# Side-chain replacements in a minibinder against a KOW domain-containing protein

The target is a KOW domain-containing protein from an Acidobacteriota bacterium.

Target sequence: MTLAVPGGPRFKIGDRIKVVGLGTHLGKPGVVAEVVEPSAGDFVYRYGVRFSDETSARFFGFELEAVDQARMK

Starting binder sequence: PSERELRRVLRMVDELFRAAKEALRRRDYRELARVKEELGRRSGLSPAMARKLFIHVASGIAEGKPDEVTRAEGKELVRRHFRRLRAAEANQ

Co-folded model of the target and the binder:
């Protein structure tokens, strides 16, 4: 039997991301500060993101995109 | 909740999966939001349950889970929901 390896978390602490989920934080760049493991009966990672204004919020992986060097200017 | 209704909603999980996967492939987040809204409008699920189902499917795709795992997990959420509804109805 081939085990499908469930993906680990898409992002890890320290990853630079941009919010792509529609809502209050759309377009904001940030850094992943927390990876919240799925709980019992739940299969979904959540990511705590810290923004430059020192605020933070949690997001699902589909609401974030990795950001490379392009934003660093 | 009837067996016919359960089967209809289970088929909607597959539709949801296809639509969400294409939206995410295109990075079309407005379309992804529209997929979520259509699920809520058409499924007959409570708003909370429709949101939960959408989040699980979209997250499974974004996290890179095998397609069949993501679909199966979505269907399991639906089956659990219908079991709860049937149990509640039986206790009336």
């Amino acid at each position: 039997m081939t085990l499908a390896v469930p993906g680990g978390p898409r992002f890890k602490i320290g990853d630079r991301i941009k919010v792509v989920g529609l809502g209050t934080h759309l377009g904001k760049p940030g850094v992943v500060a927390e990876v919240v493991e799925p709980s019992a009966g739940d299969f979904v990672y959540r990511y705590g993101v810290r923004f430059s204004d020192e605020t933070s919020a949690r997001f699902f992986g589909f609401e974030l995109e990795a950001v490379d060097q392009a934003r660093m200017k | 909740p009837s067996e016919r209704e359960l089967r209809r909603v289970l088929r909607m999980v597959d539709e949801l999966f296809r639509a969400a996967k294409e939206a995410l492939r295109r990075r079309d987040y407005r379309e992804l939001a529209r997929v979520k809204e259509e699920l809520g409008r058409r499924s007959g699920l409570s708003p909370a349950m429709a949101r939960k189902l959408f989040i699980h499917v979209a997250s499974g795709i974004a996290e890179g889970k095998p397609d069949e795992v993501t679909r199966a997990e979505g269907k399991e959420l639906v089956r659990r929901h219908f079991r709860r509804l049937r149990a509640a109805e039986a206790n009336q």

Every structure and binding outcome here was predicted by modeling the two proteins together, and none was measured.

## Round 1: Glu63 to Tyr

Binder Glu63, in helix 3, lay against target Arg10, Tyr45 and Tyr47, and hydrogen-bonded to Tyr47 and the Arg10 backbone. Its replacement with Tyr was predicted to be severely damaging, so the starting design remained the running best.

Tyr63 kept only the packing against Arg10. Binder Lys65 reached target Val5, but contacts with target Phe43 and Val44 were lost. A bulky, neutral ring was probably a poor substitute for a carboxylate among these hydrogen-bond donors.

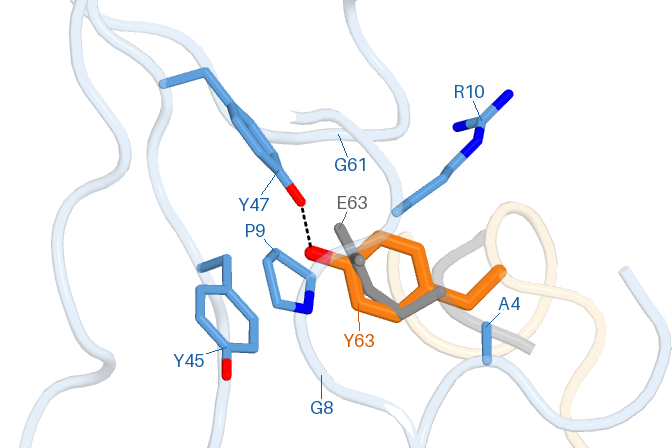
Glu63 to Tyr near target Arg10, Tyr45 and Tyr47, with the old side chain in gray, the new one in orange and target residues in blue. In every panel, a dashed line is a polar contact in that particular model; a bond that most other predictions lack is treated as absent in the text.

## Round 2: Tyr29 to Met and Glu63 to Asp

Binder Tyr29, in helix 2, touched target Val20 and hydrogen-bonded to target Glu65, while Glu63 engaged Arg10, Tyr45 and Tyr47. Replacing them with Met and Asp, respectively, was computed to be favorable, and this design became the running best.

Met29 settled against target Val20 and Leu22, and Asp63 against Arg10. Flexible, nonpolar Met may have suited that hydrophobic patch, while Asp preserved the negative charge. Neither replacement was tested alone, so the credit could not be divided.

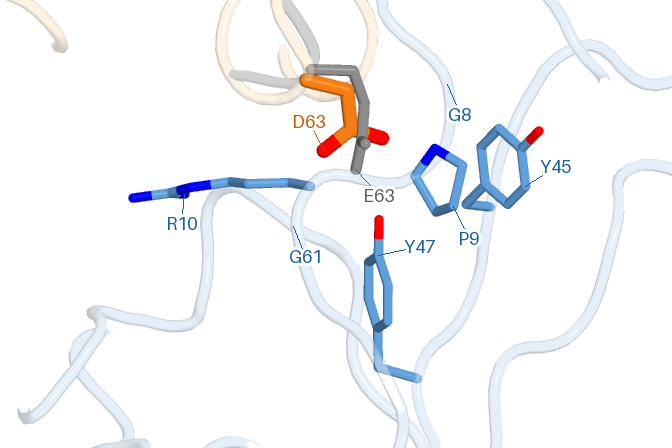
Glu63 to Asp beside target Arg10, Tyr45 and Tyr47.

## Round 3: Ala62 to Asp

Binder Ala62, in helix 3, rested on target Phe62. The replacement with Asp was computed to be strongly unfavorable and was dropped.

Asp62 formed a salt bridge with target Arg10 and a hydrogen bond to the Phe62 backbone. These bonds probably could not repay the cost of crowding a charged group against an aromatic ring and stripping away its water.

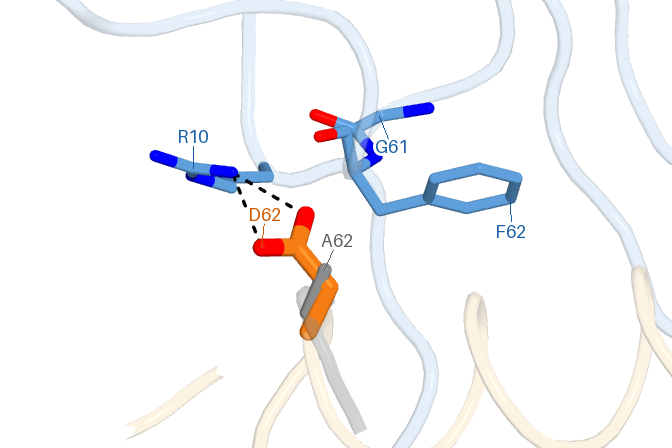
Ala62 to Asp with target Arg10, Gly61 and Phe62.

## Round 4: Leu24 to Phe and Arg80 to Tyr

Binder Leu24, in helix 1, only grazed target Phe62, and Arg80, in helix 4, hydrogen-bonded to the backbone of target Gly41. Together, Leu24 to Phe and Arg80 to Tyr were predicted to be damaging, and neither was kept.

Phe24 leaned on Phe62, but binder Leu32 lost its contact with that ring, and Tyr80 found no lasting partner. Either competition around Phe62 or the missing hydrogen bond could have been responsible.

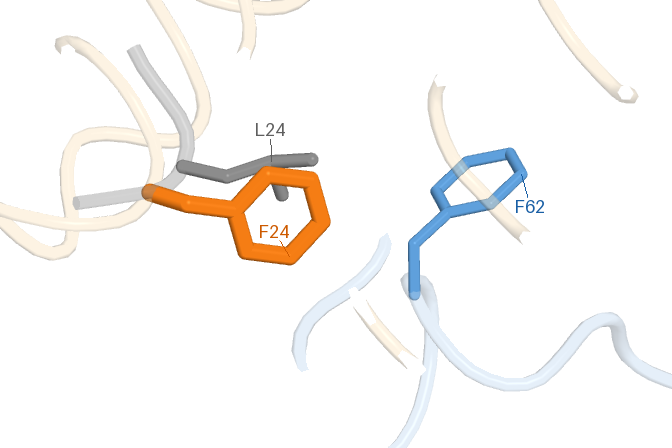
Leu24 to Phe next to target Phe62.

## Round 5: Arg51 to Glu

Binder Arg51, in helix 3, had no consistent contact with the target. Reversing its charge with Glu was predicted to be advantageous, and the replacement joined the running best.

Glu51 had no stable target partner either, so contacts did not explain the gain. Longer-range electrostatics or an effect on the binder's own fold may have contributed.

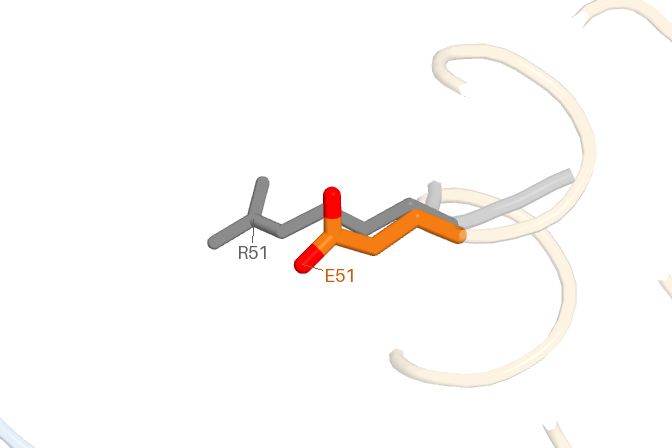
Arg51 to Glu, with no target residue near enough to be drawn.

## Round 6: Arg27 to Tyr

From the loop between helices 1 and 2, binder Arg27 made a salt bridge with target Glu65. Placing Tyr there was computed to be highly unfavorable, and Arg stayed.

Tyr27 merely brushed target Arg10. Binder Asp63, Leu77 and Arg80 also lost their contacts with target Arg10, Phe43 and Gly41, respectively. The charge pair may have held the whole binder in position, something neutral Tyr could not do.

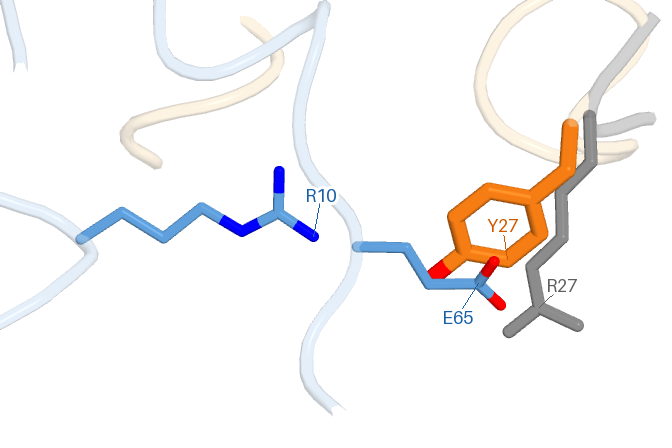
Arg27 to Tyr with target Arg10 and Glu65.

## Round 7: Glu73 to Gln

Binder Glu73, in helix 4, lay against target Phe43. Its replacement with Gln was computed to be favorable and was carried forward in the new running best.

Gln73 kept that contact, and binder Arg80 gained packing against target Gly41. Since Gln has nearly the shape of Glu, the likely benefit was removing a negative charge near the ring and the acidic target Asp42.

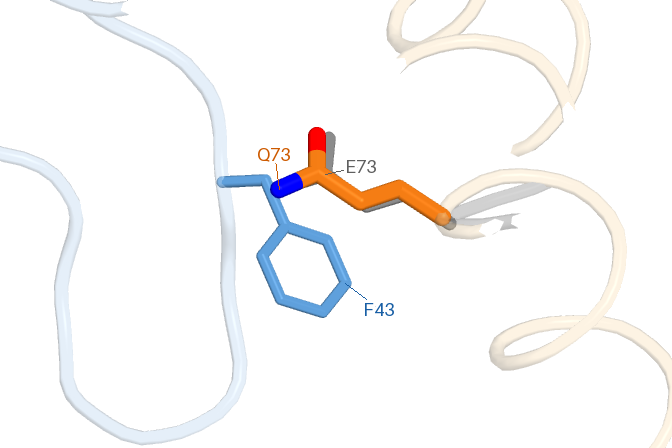
Glu73 to Gln beside target Phe43.

## Round 8: Met29 to Ile

In the running best, binder Met29 touched target Val20, Leu22 and Phe62. Ile at this position was predicted to be damaging, so Met was retained.

Ile29 contacted target Leu22 and Leu26 but left Val20 and Phe62. Binder Leu32 also came away from Phe62, and Ile55 from target Val44. Hydrophobicity alone seemed insufficient, as the shorter, branched Ile probably could not follow the surface the way Met did.

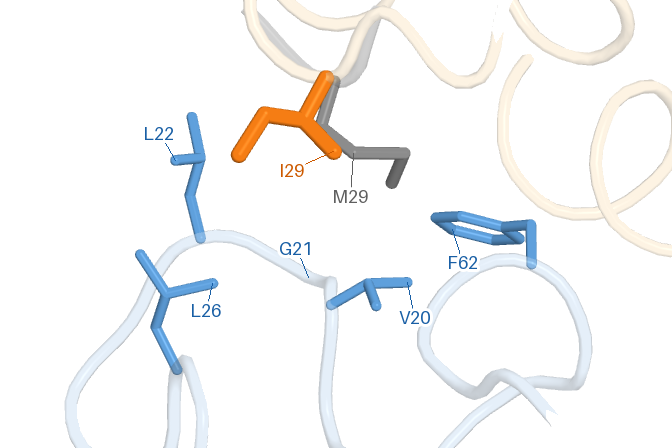
Met29 to Ile among target Val20, Leu22, Leu26 and Phe62.

## Round 9: Gln73 to Lys

Binder Gln73, which sat against target Phe43, was replaced with Lys. The change was predicted to be tolerated, with no clear gain, and the running best kept Gln.

Lys73 stayed on Phe43 and hydrogen-bonded to the target Gly41 backbone, while binder Lys65 added contacts with target Pro6 and Phe43. Binder Leu32, Ile55 and His56 each gave up an interaction, perhaps offsetting these additions. The result fitted the idea that avoiding negative charge mattered most here.

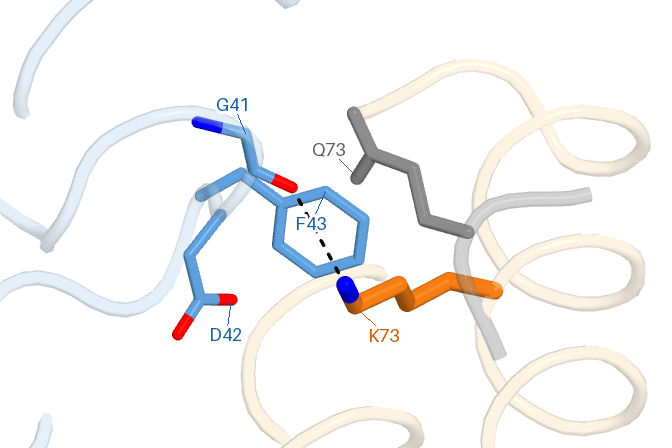
Gln73 to Lys near target Gly41, Asp42 and Phe43.

## Round 10: Asp63 to Gly

Binder Asp63 touched target Arg10 and, in the current running best, hydrogen-bonded to Tyr47. Removing its side chain by replacement with Gly was computed to be unfavorable, and Asp remained.

Gly63 hardly reached Arg10 and lost the hydrogen bond, although binder Ile55 gained contact with target Phe62. Together with the Tyr result, this suggested a preference for an acidic side chain. Gly may also have loosened the helix.

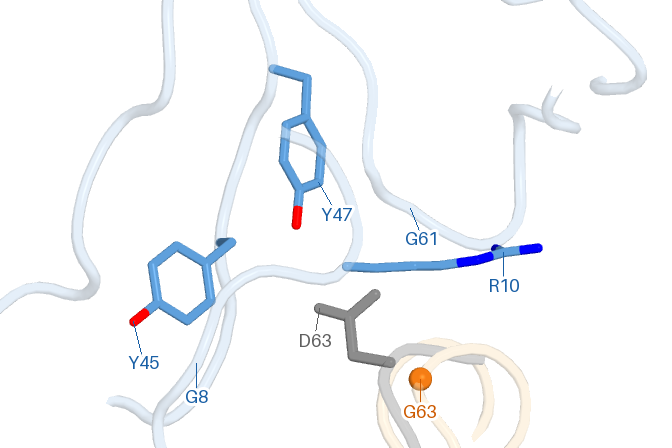
Asp63 to Gly with target Arg10, Tyr45 and Tyr47.

## Round 11: Ala58 to Asn

Binder Ala58, in helix 3, presented its methyl group to target Phe62. A replacement with Asn was predicted to be very damaging and was discarded.

Asn58 still touched the ring, but the bond from binder Asp63 to target Tyr47 disappeared, as did the packing of Arg80 on target Gly41. The larger, polar amide probably fitted badly in a tight nonpolar space and shifted the binder.

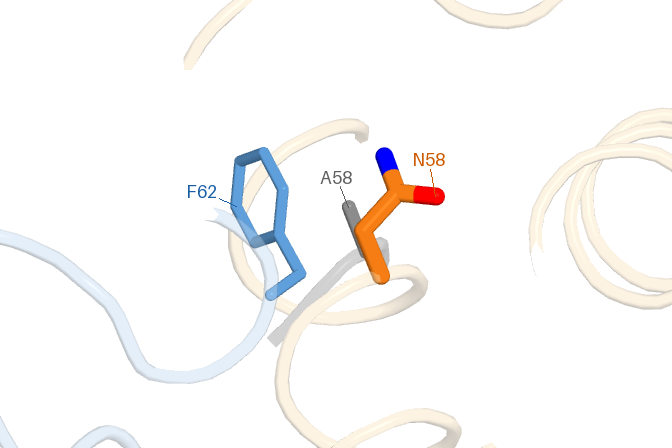
Ala58 to Asn against target Phe62.

## Round 12: Met29 to Phe and Ala62 to Val

Binder Met29 spanned target Val20, Leu22 and Phe62, and binder Ala62 also touched Phe62. Enlarging them to Phe and Val, respectively, was computed to be strongly unfavorable, leaving the running best unchanged.

Phe29 contacted target Val20 and Glu65, much as the original Tyr had, while Val62 touched target Arg10, Gly61 and Phe62. Binder Ile55 reached Phe62, but Leu32 left it and Asp63 left Arg10. Crowding was a plausible cause, though it could not be assigned to either replacement.

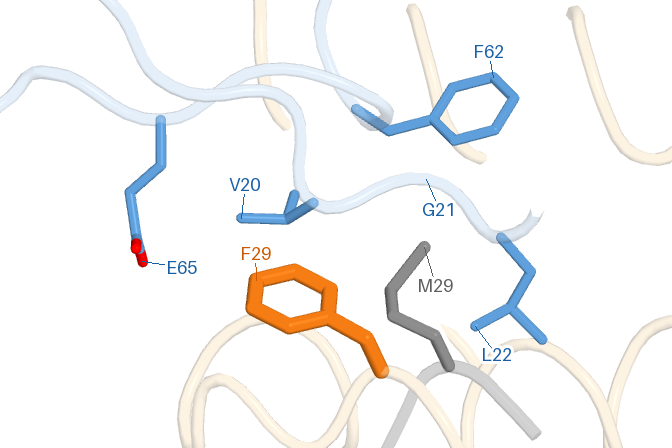
Met29 to Phe with target Val20, Leu22, Phe62 and Glu65.

## Round 13: Ala58 to Arg

Binder Ala58, lying against target Phe62, was next replaced with Arg. This was predicted to be severely damaging, and Ala was kept.

Arg58 touched Phe62, and new contacts appeared from binder Ser59, Glu76 and Arg80. However, binder Leu32 and Phe54 lost Phe62, and Met29 lost target Leu22. As with Asn, a larger polar side chain appeared to disturb a closely fitted site.

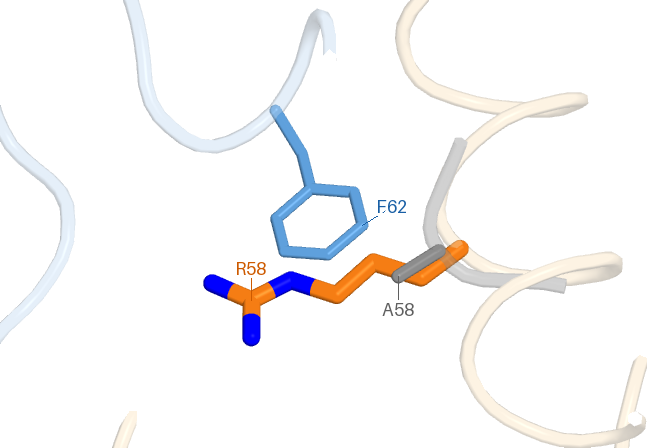
Ala58 to Arg beside target Phe62.

## Round 14: Ser59 to Asn

Binder Ser59, in the middle of the contact face of helix 3, touched target Val44. Asn in its place was computed to be highly unfavorable and was not adopted.

Asn59 kept Val44 and hydrogen-bonded to the backbone of target Gly61 and Phe62, while binder Asp63 lost its bond to target Tyr47. The added bulk may have displaced the helix enough to outweigh the new bonds.

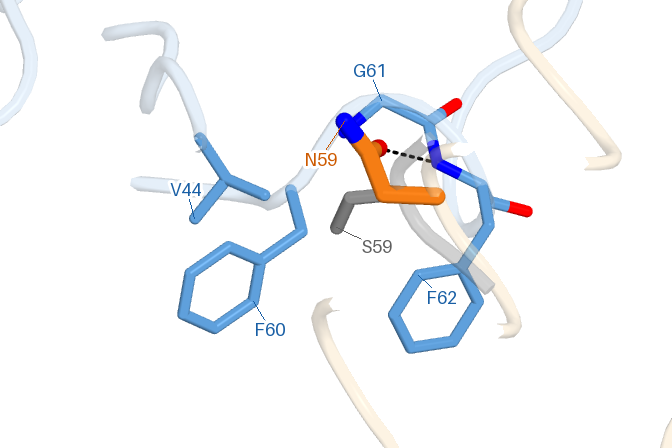
Ser59 to Asn among target Val44, Phe60, Gly61 and Phe62.

## Round 15: Leu24 to Glu and Arg80 to Met

Binder Leu24 lay at the fringe of target Phe62. Binder Arg80 rested against target Gly41 and Phe43 and hydrogen-bonded to the Gly41 backbone. The combination of Leu24 to Glu and Arg80 to Met was predicted to be very damaging, and both were dropped.

Glu24 remained marginal, and Met80 held no consistent contact. Binder Ile55 lost target Val44, and His56 its bond to target Asp42. Both designs lacking Arg80 had lost its hold on this loop, which suggested a useful role. Both also changed Leu24, however, and a charge there could have disturbed the binder's own packing.

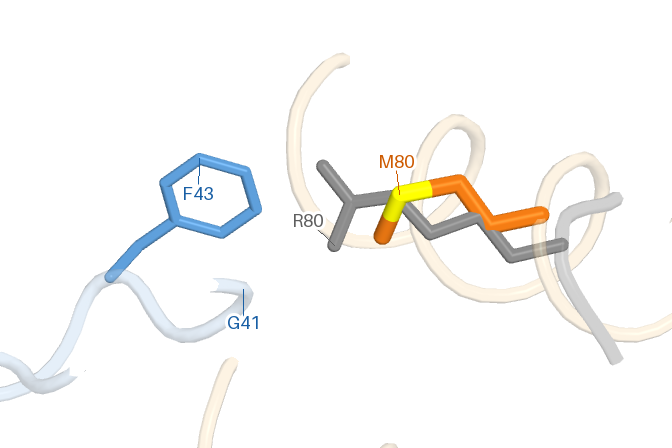
Arg80 to Met near target Gly41 and Phe43.

## Round 16: Ile55 to Val

Binder Ile55, in helix 3, contacted target Val44 and Phe60. Shortening it to Val was computed to be about neutral, so the running best retained Ile.

Val55 kept Phe60 but no longer reached Val44. That contact was apparently dispensable, perhaps because binder His56 and Ser59 also covered Val44.

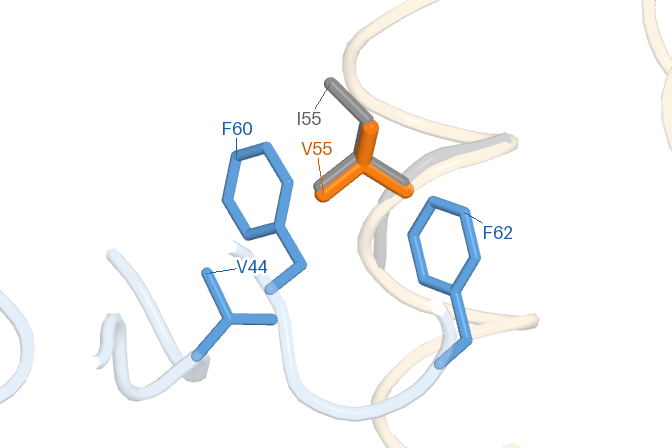
Ile55 to Val with target Val44, Phe60 and Phe62.

## Round 17: Ser59 to Leu

Binder Ser59, the neighbor of target Val44, was replaced with Leu. The prediction was strongly unfavorable, and Ser stayed.

The model gave no reliable placement of the binder, so new contacts could not be assigned. Since polar Asn and nonpolar Leu both fared badly, size was the likelier constraint than polarity.

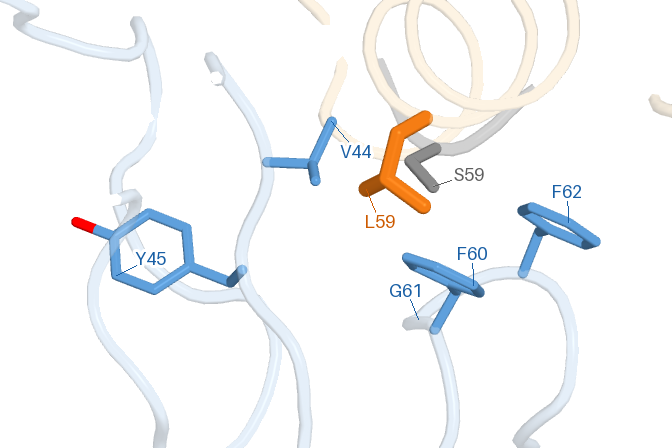
Ser59 to Leu near target Val44, Tyr45, Phe60 and Phe62.

## Round 18: Phe54 to Trp

Binder Phe54, in helix 3, lay against target Phe62. Trp was predicted to be tolerated there, but offered no clear advantage and was not carried forward.

Trp54 preserved the aromatic contact. This side of Phe62 seemed to have room for a larger ring without rewarding it.

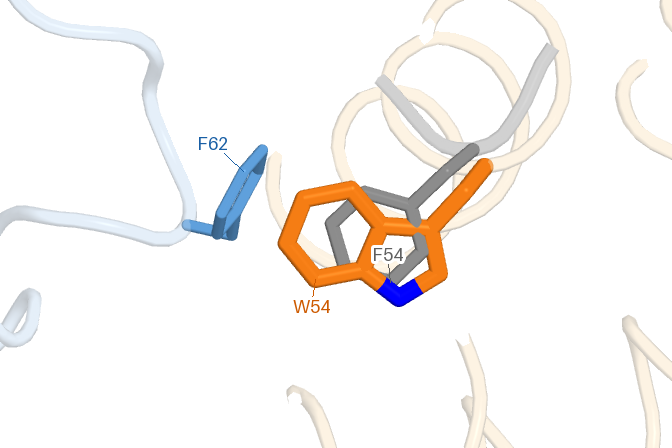
Phe54 to Trp against target Phe62.

## The best design and what the predictions favor

The best design was the one reached in round 7, carrying Tyr29 to Met, Arg51 to Glu, Glu63 to Asp and Glu73 to Gln. It was predicted to be much more favorable than the start, with a confidently modeled interface.

Final binder sequence: PSERELRRVLRMVDELFRAAKEALRRRDMRELARVKEELGRRSGLSPAMAEKLFIHVASGIADGKPDEVTRAQGKELVRRHFRRLRAAEANQ

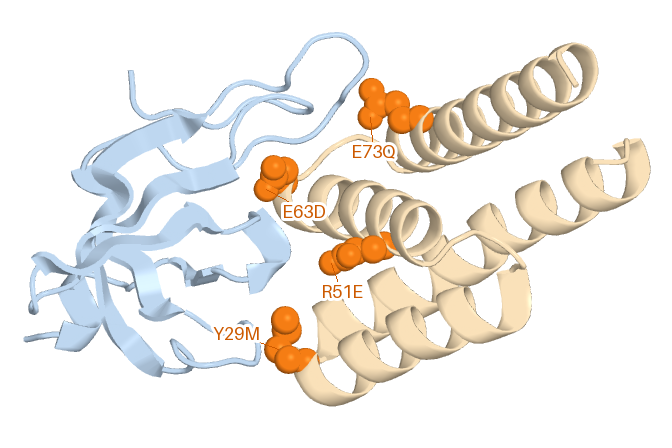
The final complex, with the target in pale blue, the binder in pale orange and the side chains that differ from the start as orange spheres.

The predictions favored a close, nonpolar fit around target Phe62, supplied by binder Met29, Leu32, Phe54, Ala58 and Ala62. Flexible Met at 29 also covered target Val20 and Leu22. Binder position 54 accepted either Phe or Trp, and position 55 either Ile or Val against target Phe60. Small side chains were preferred at binder positions 58, 59 and 62.

Around this center, the models favored binder Arg27 paired with target Glu65, and an acidic residue at 63 facing target Arg10 and Tyr47. The target loop from Gly41 to Val44 was held by binder His56, Lys65, Leu77 and Arg80, with Gln or Lys preferred over Glu at 73. Glu was favored over Arg at binder position 51, for reasons the contacts did not reveal.

The predictions argued against enlarging the small residues of helix 3, even to gain a hydrogen bond or salt bridge. They also disfavored giving up the charge at binder position 27 or 63, placing branched Ile at 29, and replacing Leu24 and Arg80 together.